Substitutions in a minibinder against a DUF4145 domain-containing protein

The target is a DUF4145 domain-containing protein from Micrococcaceae, and the sequence used may represent one domain of it. Its site centres on a helical stretch near the C-terminus, where leucines and alanines lie among charged side chains. All structures and binding effects described here are computed predictions rather than experimental measurements.

Target sequence: MASRVCGYCGVHAHFTPAGETSVVHDEETEGAIIYVQAAFSCAACKLLSLGSTDIFAGSSEWAYELVAGEEVKYWSAIGVESWLPDNGGPKIANLPATVQKASEEAFKSFKAGQHMAAILMARTTIEATAKAHGIDKGTLASKIKKMHDQHLILVSTKTAADAIRDFGNDMAHGDLDVAVAWSDARDCVQLMELILREVFELPHLASQLEARAAKRKAQSVPAEQ

Starting minibinder, 88 residues: SPDDEEIDKLIKEILEVYGKNEKKSEKVLKRIKDFFDKKPEAADKFADRLLKAMMKALKEAEDAGDEGKVEFLIKSFFRLLKDLIPIF

Each candidate is made from the best design so far, initially the starting design, and compared with it.

The first candidate combines Ala47Leu and Lys82Glu. Ala47, in binder helix 3, rests on target Leu209, while Lys82, in helix 4, lies against target Leu205. The variant is predicted to lower affinity and is set aside. It has no reliable bound pose. Leucine may crowd a tight space, or glutamate may repel nearby acidic target residues, but the effects cannot be separated.

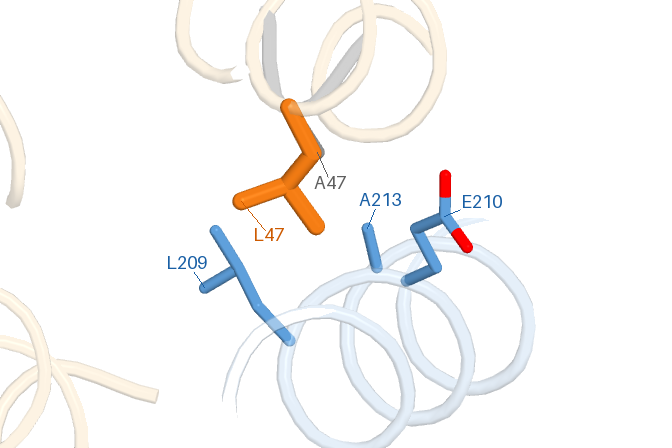
Ala47Leu beside target Leu209, Glu210 and Ala213, with the old side chain gray, the new one orange and target residues blue. Throughout, dashed lines are the polar contacts of just the one model drawn; the text follows the consensus of the predictions, so the two can differ.

The next candidate pairs Ile85Val with Ile87Ala. Binder Ile85 contacts target Leu205, Gln208, Leu209 and Arg212, and the backbones of Ile85 and Ile87 hydrogen-bond to target Arg212 and Arg216, respectively. Following these substitutions, predicted binding is reduced, and neither is kept. The placement is uncertain, but smaller side chains plausibly cover less of the target's nonpolar surface.

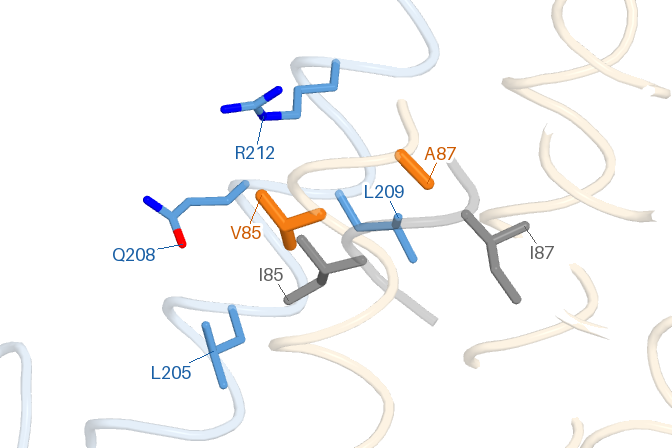
Ile85Val and Ile87Ala with target Leu205, Gln208, Leu209 and Arg212.

Ala47Thr and Phe77Leu change the alanine on target Leu209 and a helix 4 ring that grazes target Leu202. Modelling estimates that the pair diminishes binding, so it is dropped. No dependable pose emerges. The branched, polar threonine may suit a leucine neighbour poorly, though losing the ring could also matter.

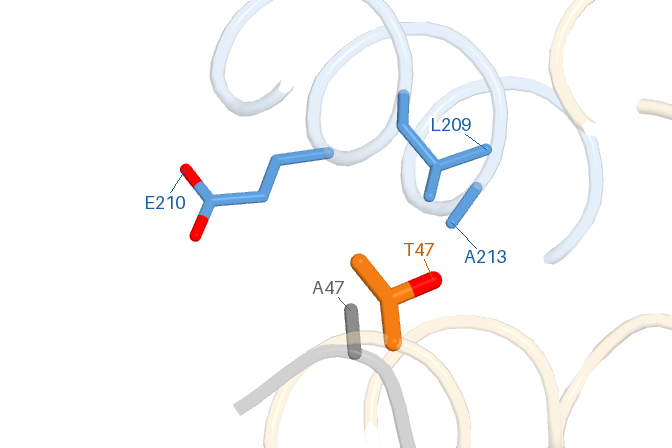
Ala47Thr with target Leu209, Glu210 and Ala213.

Leu58Val shortens a helix 3 side chain that only brushes target Leu154. This sequence is expected to bind more loosely, and leucine stays. The variant cannot be placed with confidence. Valine has less reach and favors helices less than leucine, either of which might account for the loss.

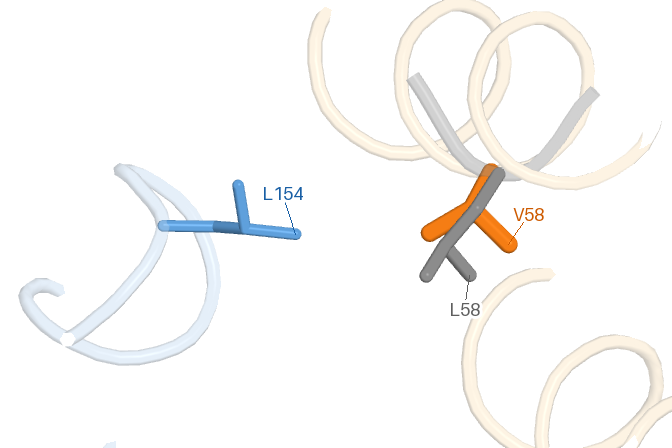
Leu58Val with target Leu154.

Lys20Leu replaces a binder loop residue that has no steady contact with the target. Relative to the best design so far, it is predicted to bind worse and is discarded. Its pose is unresolved, and the contacts do not explain the result.

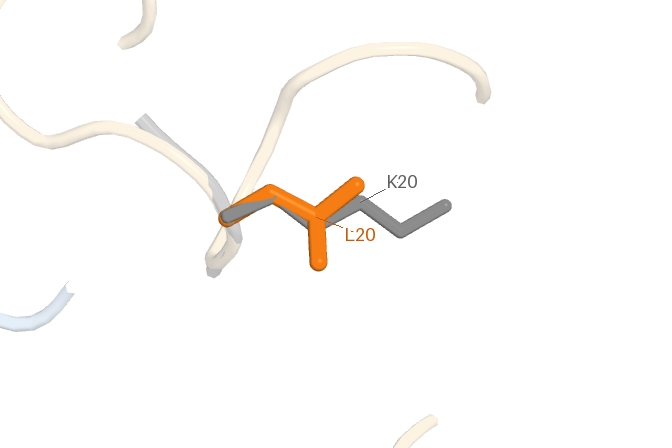
Lys20Leu, with no target residue close enough to draw.

Ile85Trp and Phe88Leu alter the binder's C-terminal end. Ile85 spans target Leu205, Gln208, Leu209 and Arg212, and Phe88 lies on target Leu209, Arg212 and Ala213. The variant is computed to lower affinity and is not retained. No clear pose is found. Tryptophan may be too bulky here, or leucine may cover less surface than the phenyl ring.

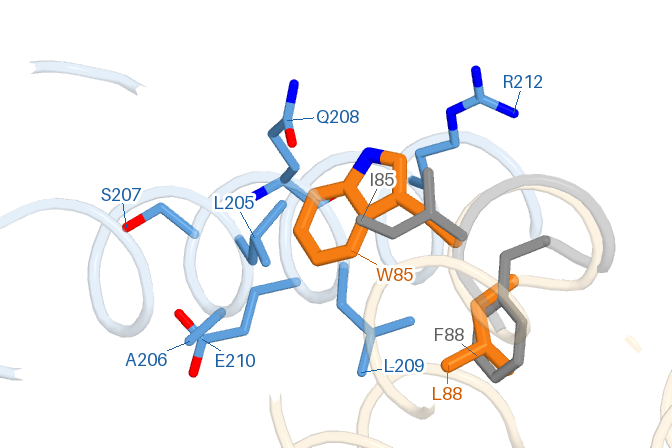
Ile85Trp and Phe88Leu with target residues including Leu205, Gln208, Leu209 and Arg212.

Phe36Trp comes with Pro40Leu. Phe36, in binder helix 2, hydrogen-bonds through its backbone to target Arg216, and Pro40, in helix 3, touches target Arg216 and Ser220. After these changes, modelled binding is reduced, and both are left behind. The bound arrangement is uncertain. A larger ring or the loss of a rigid proline could disturb the junction between the helices.

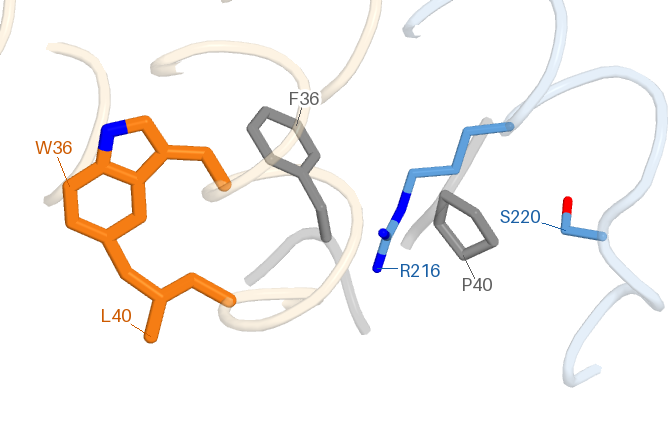
Pro40Leu and Phe36Trp with target Arg216 and Ser220.

Ala47Val and Phe88Asp replace two binder residues that share target Leu209, with Phe88 also meeting target Arg212 and Ala213. The calculation estimates diminished binding, so the pair is dropped. There is no trustworthy pose to inspect, but aspartate would bring charge to a largely nonpolar contact, and valine adds bulk where room may be scarce.

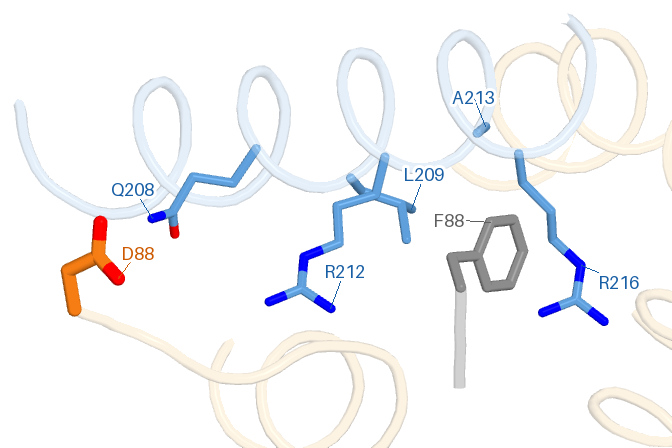
Phe88Asp with target Gln208, Leu209, Arg212, Ala213 and Arg216.

Lys33Trp and Phe88Tyr change a helix 2 lysine that skims target Arg216 and the terminal ring on target Leu209, Arg212 and Ala213. The resulting sequence is predicted to bind more loosely and is set aside. Its placement is again unclear. The bulk of tryptophan or the added hydroxyl of tyrosine may be hard to accommodate.

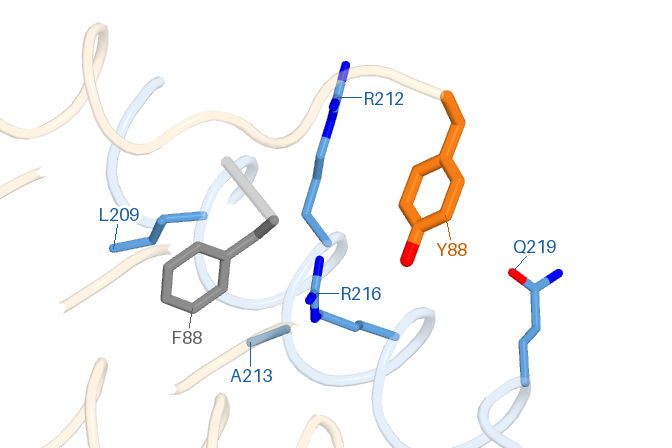
Phe88Tyr with target Leu209, Arg212, Ala213, Arg216 and Gln219.

Ala43Thr enlarges a helix 3 residue that sits against target Ala213. Compared with the best design so far, it is expected to bind worse, and alanine stays. No reliable pose results. Facing alanines let helices approach closely, and threonine probably obstructs that approach.

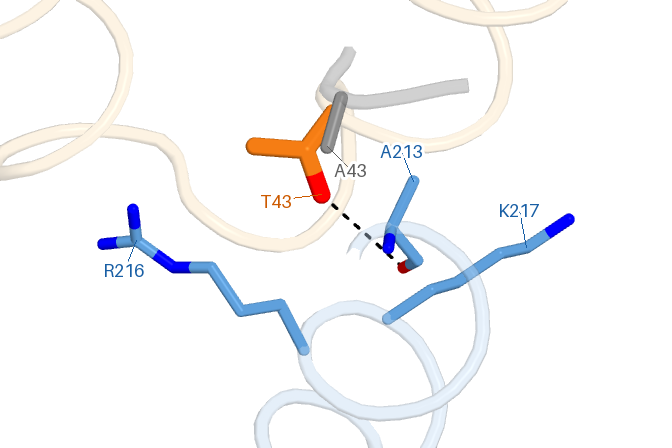
Ala43Thr with target Ala213, Arg216 and Lys217.

Lys23Arg and Glu26Lys alter two residues in binder helix 2, neither in steady contact with the target. This variant is predicted to enhance affinity and becomes the best design so far. The binder shifts, with Arg23 forming a salt bridge to target Glu28, and Lys26 lying against target Thr29 and Ile33 while hydrogen-bonding to target Tyr35. Binder Leu29, Leu51 and Pro86 also gain contacts with target Phe56, Leu209 and Ser59, respectively. A more positive helix likely complements the acidic target loop around Glu28, although neither substitution can be credited alone.

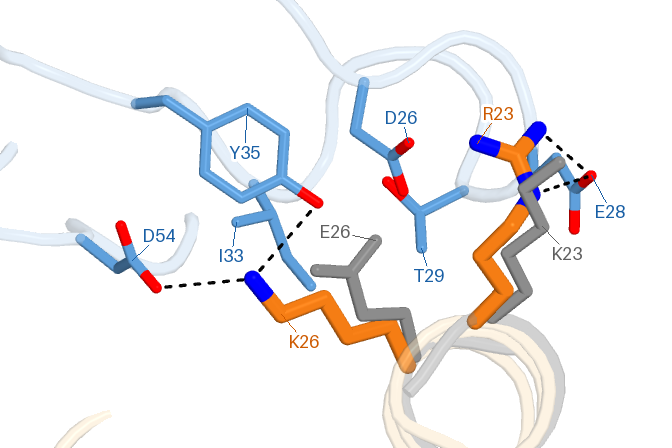
Glu26Lys and Lys23Arg with target Asp26, Glu28, Thr29, Ile33, Tyr35 and Asp54.

On this background, Lys30His and Phe88Gln replace a helix 2 lysine touching target Ala32 and the ring on target Leu209, Arg212 and Ala213. Following the substitutions, predicted binding is greatly reduced, and neither is kept. The binder has no dependable placement. Every candidate replacing Phe88 has fared worse, which suggests that the ring matters, but each also carries a second change.

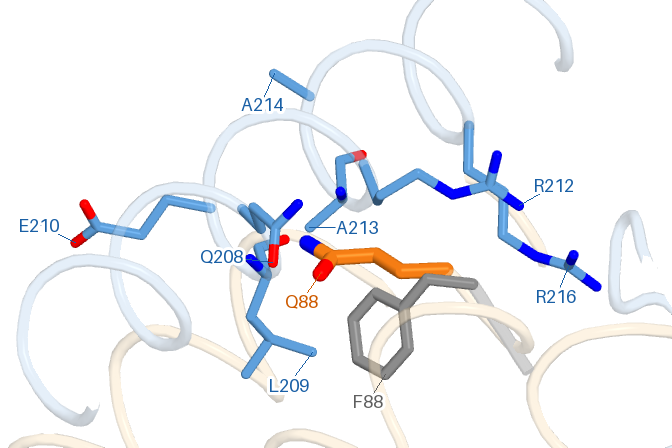
Phe88Gln with target residues including Leu209, Arg212, Ala213 and Arg216.

Phe36Ile changes the helix 2 residue whose backbone hydrogen-bonds to target Arg216. Modelling estimates a large boost in binding, and the substitution is carried forward. Ile36 now nestles against that arginine, which hydrogen-bonds to the backbone of binder Phe88. Binder Lys82 gains a salt bridge to target Glu201 while nearing the like charge of target Arg197. Meanwhile, binder Arg23 loses its salt bridge, and binder Leu29 and Phe78 lose their packing against target Phe56 and Glu201, respectively. The compact isoleucine probably allows a better fit around target Arg216 than an aromatic ring does.

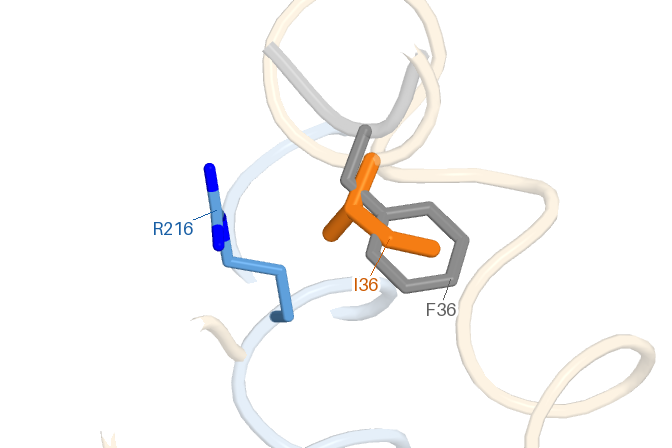
Phe36Ile with target Arg216.

Asp37Ala and Val70Ala trim a helix 2 aspartate salt-bridged to target Arg216 and a helix 4 valine that grazes target Ser156. Relative to the best design so far, the pair is predicted to bind far worse and is discarded. Each alanine only brushes its target partner. The binder shifts, bringing its Leu58 against target Leu154 and breaking the bridge from its Lys82 to target Glu201. The lost charge pairs are a likely cause, though Val70Ala may contribute.

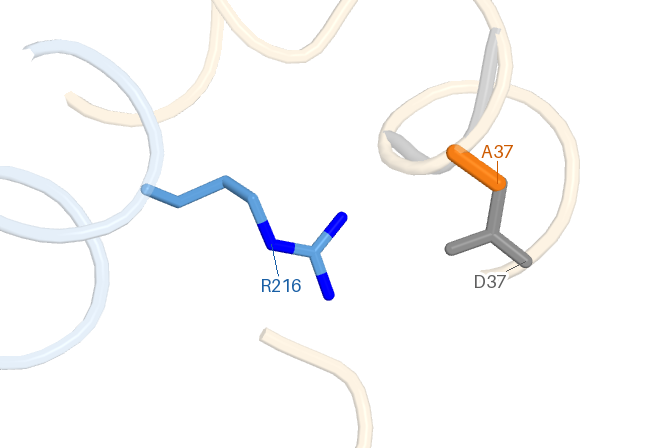
Asp37Ala with target Arg216.

Phe78Ile and Pro86Lys both lie in binder helix 4, where Phe78 rests on target Arg197 and Pro86 scarcely reaches target Arg212. The variant is computed to enhance affinity, and both substitutions are kept. Ile78 contacts target Arg197, Glu201, Leu202 and Leu205. Lys86 forms a salt bridge with target Glu81, hydrogen-bonds to the backbone of target Asp54, and bonds through its own backbone to target Ser59. Binder Ile85 loses its hydrogen bond to target Arg212. Broader packing and new polar contacts plausibly outweigh that loss, with each substitution's share unknown.

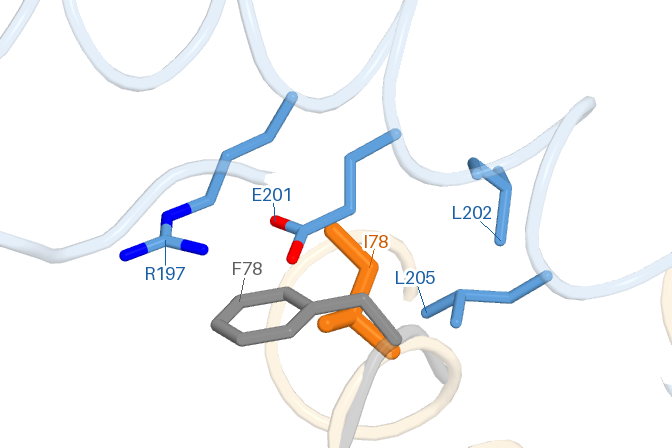
Phe78Ile with target Arg197, Glu201, Leu202 and Leu205.

The best design overall carries Lys23Arg, Glu26Lys, Phe36Ile, Phe78Ile and Pro86Lys, and is predicted to bind far better than the start. Its confidently modelled interface again includes the salt bridge from binder Arg23 to target Glu28.

Final sequence: SPDDEEIDKLIKEILEVYGKNERKSKKVLKRIKDFIDKKPEAADKFADRLLKAMMKALKEAEDAGDEGKVEFLIKSFIRLLKDLIKIF

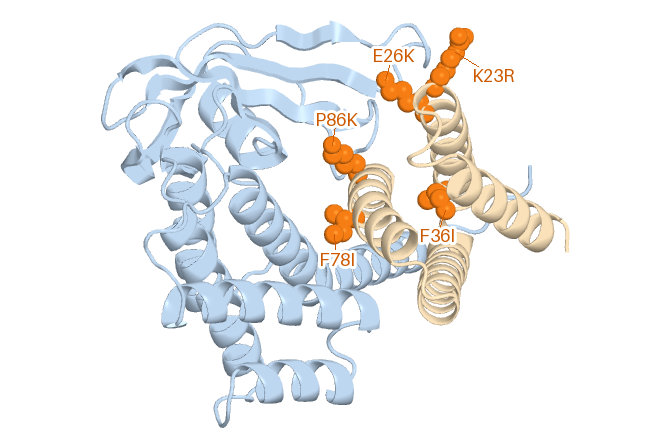
The final complex, with the target pale blue, the binder pale orange and side chains that differ from the start as orange spheres.

The predictions favor a nonpolar binder face along the target helix from Leu202 to Ala213, with small alanines at binder positions 43 and 47, aliphatic Leu51, Ile78, Leu81 and Ile85, and the ring of Phe88. Target Arg216 is best met by a branched aliphatic residue at binder position 36 beside an acidic one at 37, and target Leu154 by binder Leu58. Around this core, they favor positive side chains at binder positions 23 and 26 near the target's Glu28 loop, at 82 near target Glu201, and at 86 near target Glu81. Single substitutions argue against threonine at binder position 43, valine at 58 and leucine at 20. Paired substitutions argue, less directly, against enlarging Ala47, resizing Ile85, replacing Phe88 or removing the charge of Asp37.